# Mutating a minibinder against a STAS/SEC14 domain-containing protein

The target was a STAS/SEC14 domain-containing protein from Bacillota.

Target sequence: MLNRKSPGGSMFPYYYKGGEIHCLKFGSMYQRYDDFLKVMIAEEEFIRSTHKQLRVWVDFYKTDLKQEGLVVFVDFLLRIQEQLVKLSIVGLSFSNVYRCKKLLKKAGITLPVQFFKDPEDAKTWLVHERA

Starting binder: MMTRREREKRAERLRRRMRLAARRISLLKERYAEMVAQGPGDPDVRAALRHIARVIRLSAASYARLARELEEVLSQ

Structure prediction before any mutation:
């Protein structure tokens, strides 16, 4: 069966405006690092099991991991970046966007990453053909 | 040269990051055991076990680097 739920609760595969995308549902975790780590670990295993090149958006709405948790998130991206075509991120505060951008630059992440306020913009950008 | 207050804040941030790395290792060890229980002869399970072990190794390396940074901060 090709239609299933990812560990974070996202339908997989999921199609938006004709393009396949995947959502990393990291929202509503506030500052509970164990919840974030558990879902992140499971989603990493899931993404690897797909053997697919994925267009991914990340929902951090009502999750504030501060600098230390964002470091963990960026390390996660480094481990899976060969399977990521594009990444969009929503739900971060302005200060956490700033922190995340600095961490991405320091880590040398080369894949296209964009931040949005509106999830619809984040998903639309993912399915745009240019990377 | 950092002030005493700045050194203390830096050390606390390092300790927090070390705690997160240690917690990540603990969760990965639990996941490893769960995957072994699914039949370690299965090629997909073996691939997952190799990846989990790799992430454990990377997390341990991060912990060691953070500990070295903390030692440096405390020696100032």
């Amino acid at each position: 069966m090709l239609n299933r739920k990812s560990p974070g609760g996202s339908m997989f595969p999921y199609y938006y405006k004709g393009g396949e995308i995947h959502c990393l549902k990291f929202g509503s975790m506030y500052q509970r690092y164990d919840d974030f780590l558990k879902v992140m670990i499971a989603e990493e295993e899931f993404i690897r099991s797909t053997h697919k090149q994925l267009r991914v958006w990340v929902d951090f709405y009502k999750t504030d991991l501060k600098q230390e948790g964002l470091v963990v998130f960026v390390d996660f991206l480094l481990r899976i970046q060969e399977q990521l075509v594009k990444l969009s991120i929503v739900g971060l505060s302005f200060s956490n966007v700033y922190r995340c951008k600095k961490l991405l630059k320091k880590a040398g992440i080369t894949l296209p990453v964009q931040f949005f306020k509106d999830p619809e913009d984040a998903k639309t950008w993912l399915v745009h053909e240019r990377a | 040269m950092m002030t005493r207050r700045e050194r203390e804040k830096r050390a606390e941030r390092l300790r927090r990051r070390m705690r997160l790395a240690a917690r990540r290792i603990s969760l990965l060890k639990e996941r490893y055991a769960e995957m072994v229980a699914q039949g370690p002869g299965d090629p997909d399970v073996r691939a997952a076990l190799r990846h989990i072990a790799r992430v454990i190794r990377l997390s341990a390396a991060s912990y060691a680097r953070l500990a070295r940074e903390l030692e440096e901060v405390l020696s100032q």

All structures, and the effect of each sequence change, were inferred by computation rather than measured.

## Arg13 to Glu

Following the mutation of Arg13 to Glu, the complex showed impaired predicted binding. Arg13, on the binder's first helix, had only grazed target Glu68, and the mutant could not be placed reliably on the target. An acid near Glu68 may have been unfavorable in this sequence, though so slight a contact explained little. The starting design remained the baseline.

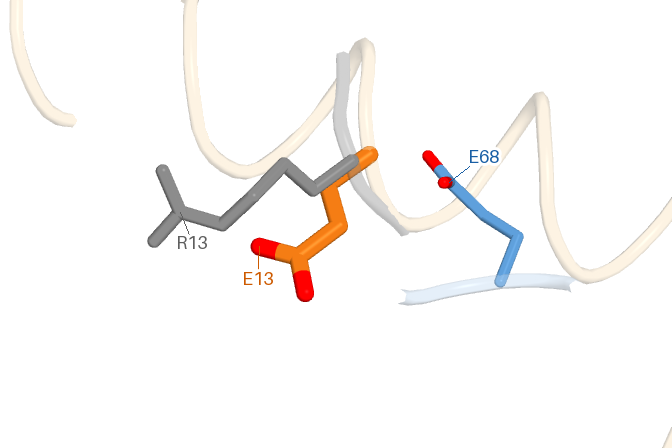
Arg13 to Glu near target Glu68, with the old side chain in gray, the new one in orange and the target in blue. These views use one predicted model apiece and draw its polar contacts as dashes; the description keeps to bonds found in a majority of the models.

## Ala21 to Thr and Asp44 to Glu

For the mutant combining Ala21 to Thr with Asp44 to Glu, modelled binding improved. Neither position, on the first and second helices respectively, held a steady target contact before or after. Elsewhere, binder Arg24 gained a salt bridge to target Asp75, while binder Leu58 came away from target Arg79. The benefit may have been indirect and could not be assigned to either mutation. Both entered the baseline.

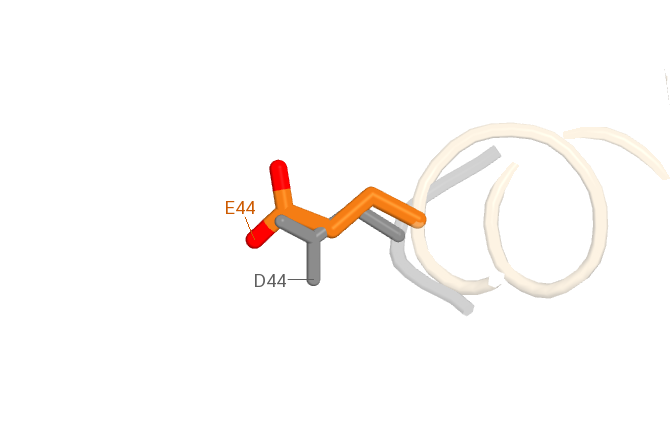
Asp44 to Glu, with no target residue near enough to be drawn.

## Arg23 to Leu and His51 to Arg

With Arg23 changed to Leu and His51 to Arg, the binder was predicted to bind less readily. Arg23 had paired with target Asp34 and lain against Leu37, while binder His51, on the second helix, had hydrogen-bonded to target Glu44 and Arg48. The mutant had no dependable binding geometry and was dropped. Leucine could not keep the salt bridge, and the new arginine may have been repelled by target Arg48.

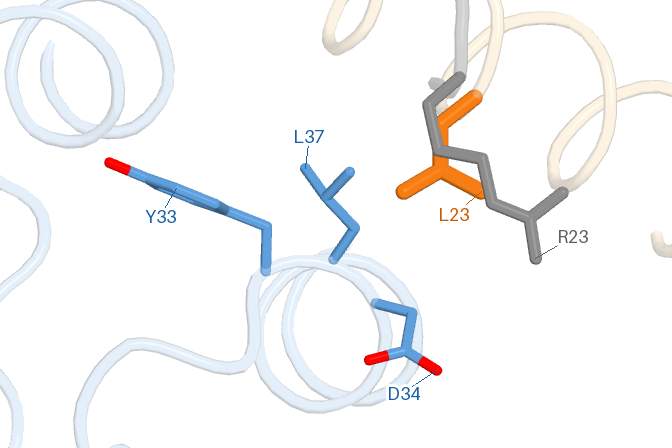
Arg23 to Leu beside target Tyr33, Asp34 and Leu37.

## Leu27 to Phe and Arg31 to Lys

When the binder took on Leu27 to Phe and Arg31 to Lys, the result was a large loss of computed binding. From the first helix, Leu27 had rested on target Leu37 and Lys38, and Arg31 had formed a salt bridge with target Glu45. No convincing complex emerged, perhaps because the ring was too bulky or the lysine lacked arginine's reach. Neither was kept.

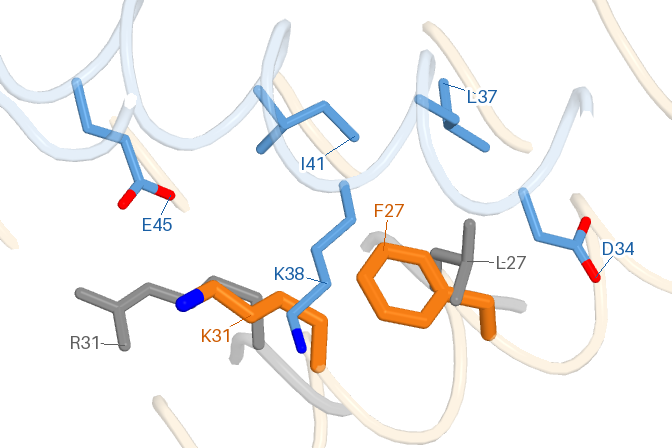
Leu27 to Phe and Arg31 to Lys along target Asp34, Leu37, Lys38, Ile41 and Glu45.

## Arg16 to Tyr and Leu28 to Val

The predicted affinity of the Arg16 to Tyr, Leu28 to Val mutant was lower than the baseline's. Arg16 had made an ion pair with target Glu68, and Leu28, farther along the first helix, had touched target Ile41. The mutant's position was uncertain. Either losing the charge or shortening the hydrophobic side chain could have been responsible, and the baseline stood.

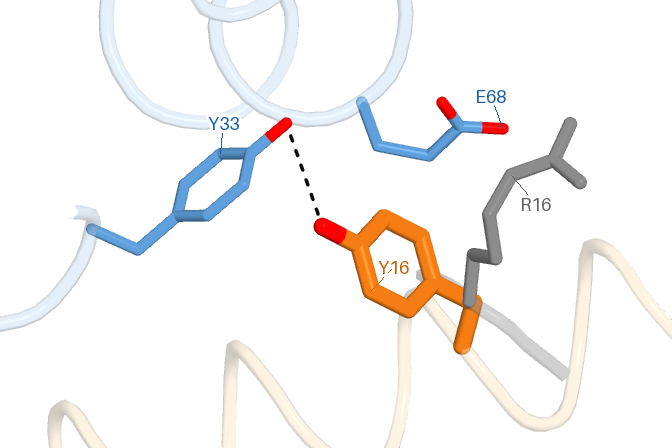
Arg16 to Tyr near target Tyr33 and Glu68.

## Arg13 to Glu and Arg17 to Ala

Following Arg13 to Glu together with Arg17 to Ala, the complex showed greatly improved predicted binding. Arg17 had leaned on target Glu68, whereas alanine met both Glu68 and Val71. Glu13 lay against target Gln67 instead of grazing Glu68. Binder Arg24 also switched its salt bridge from target Asp75 to Glu44 and reached Met40.

Because Glu13 alone had hurt the starting design, the small alanine plausibly let the helix seat more closely, but it was never tested by itself. Both mutations were carried forward.

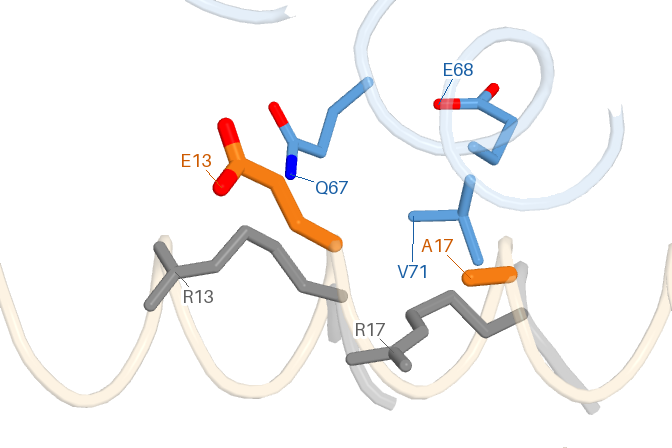
Arg17 to Ala and Arg13 to Glu opposite target Gln67, Glu68 and Val71.

## Leu27 to Ile and Glu69 to Thr

Carrying Leu27 to Ile and Glu69 to Thr, the binder was expected to bind far less readily. Leu27 had been nestled among target Leu37, Lys38 and Ile41, and Glu69, late in the second helix, had paired with target Lys106. The mutant found no well-defined position and was discarded. Isoleucine's branch near the backbone may have fitted poorly, but the missing salt bridge was an equally reasonable cause.

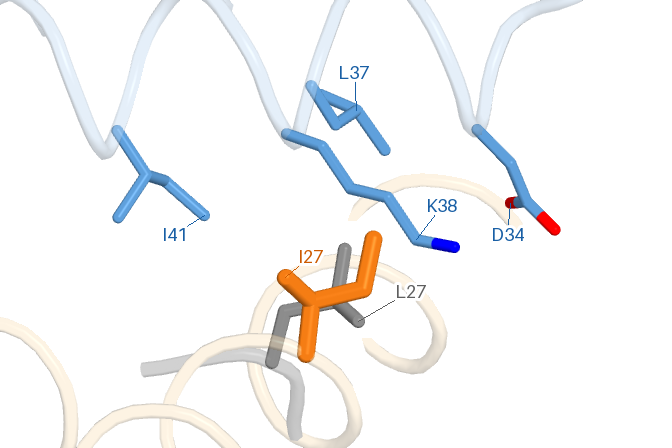
Leu27 to Ile among target Asp34, Leu37, Lys38 and Ile41.

## Leu27 to Lys and Arg31 to Gln

Giving the binder Leu27 to Lys and Arg31 to Gln resulted in a large predicted loss of binding. Lysine put a positive charge where leucine had covered target Leu37 and Ile41, next to Lys38, and glutamine removed the charge that had paired with target Glu45. Either could explain why no reliable complex was obtained. The baseline was unchanged.

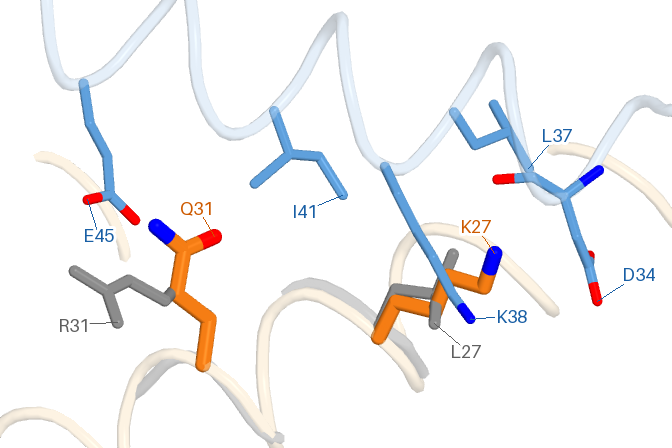
Leu27 to Lys and Arg31 to Gln, superimposed on the baseline's pose, with target Asp34, Leu37, Lys38, Ile41 and Glu45.

## Arg23 to Leu

With Arg23 to Leu alone, computed affinity was far lower than the baseline's. Leucine still touched target Asp34 and Leu37, but the salt bridge to Asp34 was gone. Binder Glu13 and Ala17 also lost target Gln67 and Val71 respectively, although Arg24 picked up target Val72. Packing apparently could not replace the charge pair, so arginine stayed.

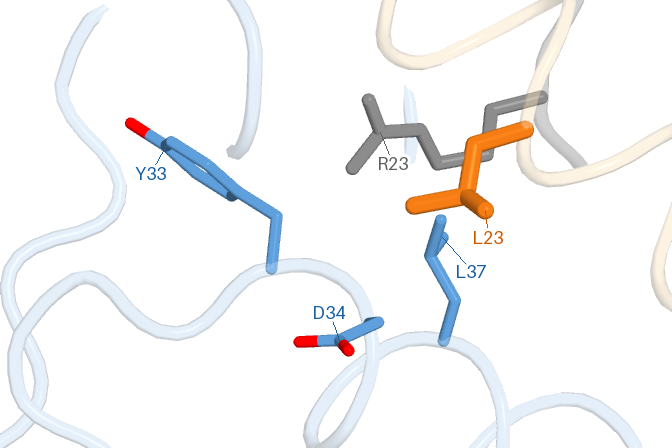
Arg23 to Leu with target Tyr33, Asp34 and Leu37.

## Ile52 to Ser

For the Ile52 to Ser mutant, predicted binding deteriorated. Ile52, on the second helix, had just brushed target Glu45, and serine made no lasting contact. Binder Glu44 lost its salt bridge to target Arg48, and binder His51 drew away from target Glu44. The isoleucine, which was retained, may have helped to hold this stretch of helix in place.

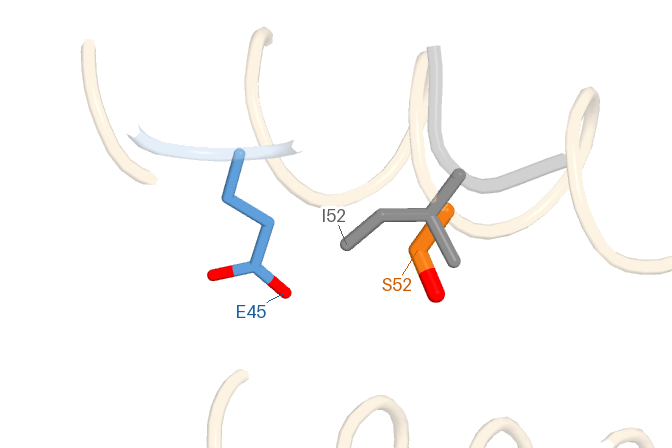
Ile52 to Ser near target Glu45.

## Leu27 to Lys

With only Leu27 changed to Lys, the binder was predicted to engage the target far less readily. Leucine's contacts with target Leu37, Lys38 and Ile41 gave way to an ill-defined complex. Lysine was thus damaging without any change at position 31, probably because a largely nonpolar patch beside another lysine was a poor place for a positive charge. Leu27 stayed.

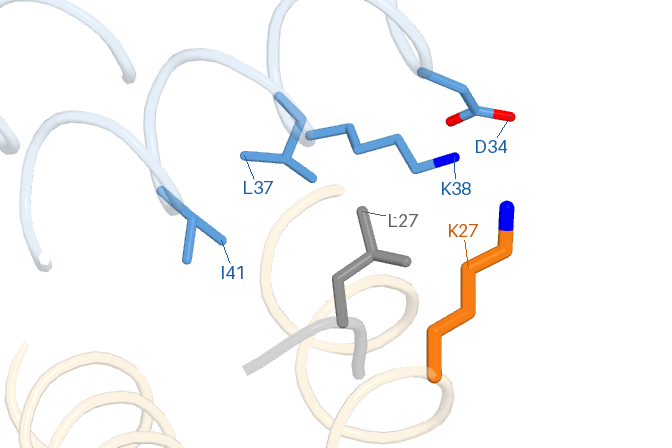
Leu27 to Lys facing target Asp34, Leu37, Lys38 and Ile41.

## Glu8 to Arg and Arg23 to Leu

When the binder took on Glu8 to Arg and Arg23 to Leu, modelled binding fell sharply. Position 8, early in the first helix, had no steady target partner with either side chain. Leu23 lay against target Tyr33, Asp34 and Leu37 without the salt bridge, and binder Ala17 lost target Glu68 and Val71. Gains elsewhere, including a hydrogen bond from binder His51 to target Arg48, evidently did not compensate, and the pair was dropped.

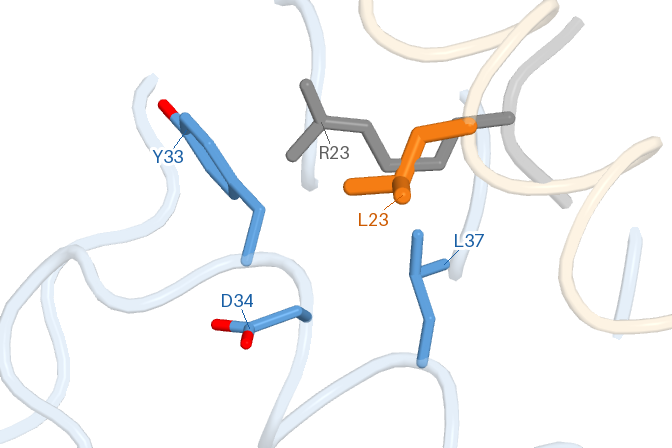
Arg23 to Leu in the double mutant, beside target Tyr33, Asp34 and Leu37.

## Glu44 to Tyr

The Glu44 to Tyr mutant's expected affinity was far below the baseline's. Binder Glu44 had lacked a steady partner when introduced, but in this baseline it formed a salt bridge with target Arg48 and a hydrogen bond with the target's own His51. Tyrosine left the binding geometry unresolved, suggesting that a large neutral ring could not stand in for the carboxylate. Glutamate was kept.

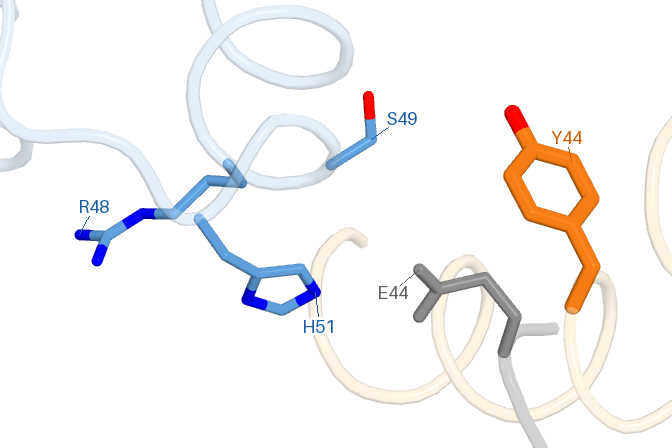
Binder Glu44 to Tyr near target Arg48, Ser49 and His51.

## Ser62 to Tyr

Following Ser62 to Tyr, the complex showed severely impaired predicted binding. From the second helix, Ser62 had hydrogen-bonded to target Asp75, and the mutant could not be positioned with confidence. Tyrosine also carries a hydroxyl, but much farther from the backbone, and its ring probably had no room. Serine remained.

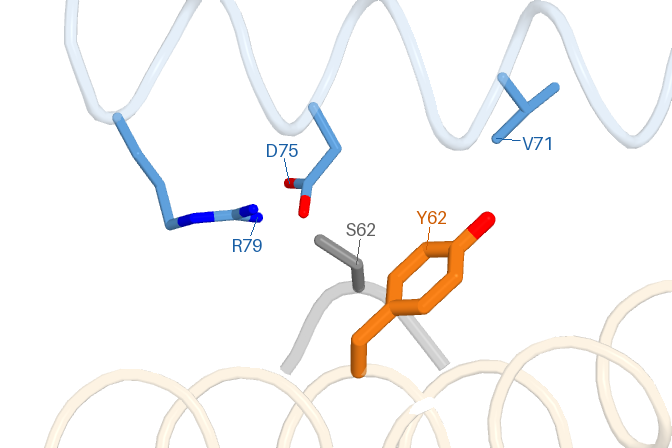
Ser62 to Tyr opposite target Val71, Asp75 and Arg79.

## Leu58 to Tyr

For the Leu58 to Tyr mutant, computed binding persisted about unchanged. Leu58, midway along the second helix, had rested against target Arg79 and shared a backbone hydrogen bond with it. Tyrosine kept only the packing, while binder Arg24 lost target Met40 and binder Glu44 lost its pairing with target Arg48. The ring seemed tolerated but offered no advantage, and was not adopted.

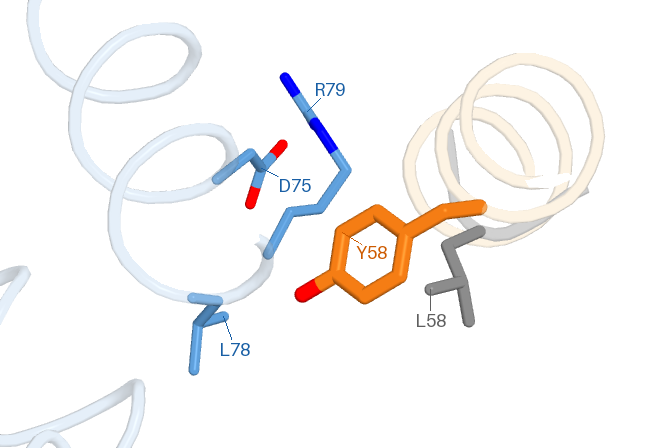
Leu58 to Tyr beside target Asp75, Leu78 and Arg79.

## Arg23 to Ile and Glu69 to Trp

Bearing Arg23 to Ile and Glu69 to Trp, the binder was predicted to bind much less readily. Hydrophobic side chains replaced the salt-bridge partners of target Asp34 and Lys106, and no trustworthy arrangement emerged. This agreed with the leucine results at position 23, though tryptophan's share could not be separated. Neither was kept.

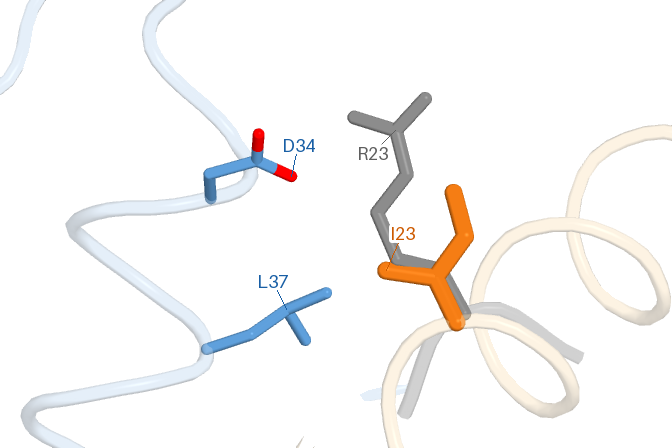
Arg23 to Ile near target Asp34 and Leu37.

## Leu20 to Tyr and Leu58 to Tyr

Introducing Leu20 to Tyr with Leu58 to Tyr resulted in a large loss of modelled binding. Leu20, on the first helix, had sat among target Tyr33, Leu37, Glu68 and Val72, and Leu58 against target Arg79. The mutant had no clear placement and was set aside. Since Tyr58 alone had been neutral, crowding at position 20 was the likelier cause.

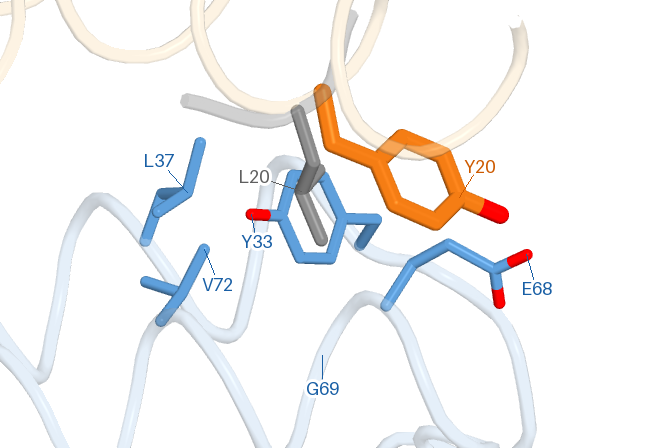
Leu20 to Tyr among target Tyr33, Leu37, Glu68, Gly69 and Val72.

## Arg24 to Tyr

The predicted affinity of the Arg24 to Tyr mutant was higher than the baseline's. Arg24 had stretched from the first helix across target Leu37 and Met40 to pair with target Glu44. Tyrosine gave up that salt bridge but kept the packing, extended it to target Ile41, Val72 and Arg79, and hydrogen-bonded to Arg79.

Binder Arg31 gained target Ile41 as Leu27 lost it, while binder Arg23 left target Leu37 and binder Glu44 lost its bridge to target Arg48. Filling a mostly hydrophobic site with a ring apparently outweighed these losses, and Tyr24 joined the baseline.

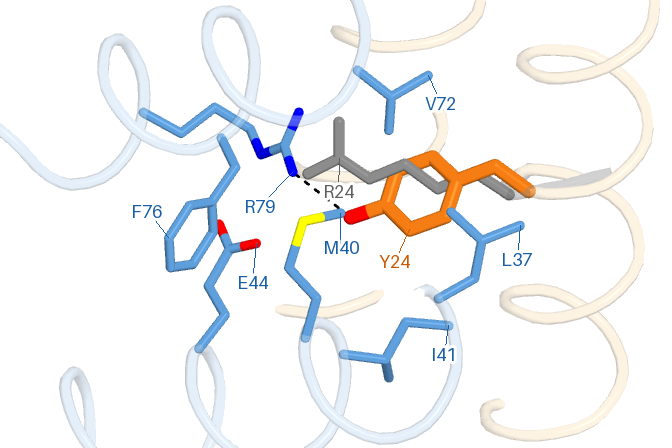
Arg24 to Tyr among target Leu37, Met40, Ile41, Glu44, Val72, Phe76 and Arg79.

## Arg10 to Ala and Arg16 to Lys

Following Arg10 to Ala and Arg16 to Lys, predicted binding was essentially unchanged. Alanine removed a positive charge near target Lys106, while Lys16 still touched target Glu68 but lost the salt bridge. Binder Arg23 regained target Leu37, and Tyr24 traded its contact with target Val72 for a hydrogen bond to target Glu44. Gains and losses may have cancelled, and neither mutation was adopted.

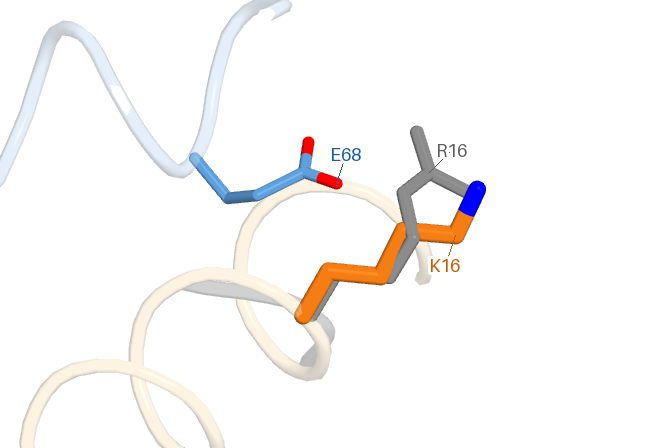
Arg16 to Lys beside target Glu68.

## The final design and what the target favored

The best design carried Arg13 to Glu, Arg17 to Ala, Ala21 to Thr, Arg24 to Tyr and Asp44 to Glu. Its interface was modelled with confidence, and its predicted binding was far better than the starting design's.

Final binder: MMTRREREKRAEELRRAMRLTARYISLLKERYAEMVAQGPGDPEVRAALRHIARVIRLSAASYARLARELEEVLSQ

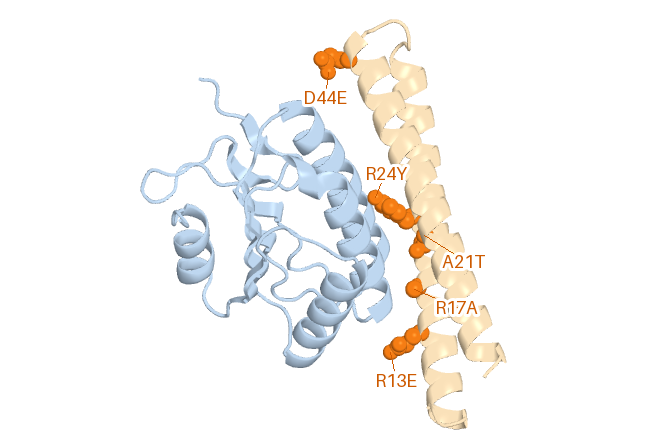
The final complex, with the target in pale blue, the binder in pale orange and side chains that differ from the start as orange spheres.

The predictions favored a hydrophobic face on the binder's first helix, with Leu20, Tyr24, Leu27 and Leu28 covering target Leu37, Met40, Ile41 and Val72. An aromatic ring suited position 24, and a small Ala17 near target Val71 did well in combination with Glu13.

Around that face they favored complementary charges, most clearly binder Arg23 against target Asp34. Binder Arg16, Arg31 and Glu69 paired with target Glu68, Glu45 and Lys106 respectively, although none was mutated alone. On the second helix, the predictions preferred glutamate to tyrosine at 44, isoleucine to serine at 52, and a small hydrogen-bonding serine at 62 facing target Asp75. Position 58 accepted either leucine or tyrosine against target Arg79.

The clearest things to avoid in the binder were an aliphatic replacement for Arg23, lysine at 27, and tyrosine at 44 or 62. Tyrosine at 20 and phenylalanine or isoleucine at 27 also looked unfavorable, though those predictions came only from double mutants.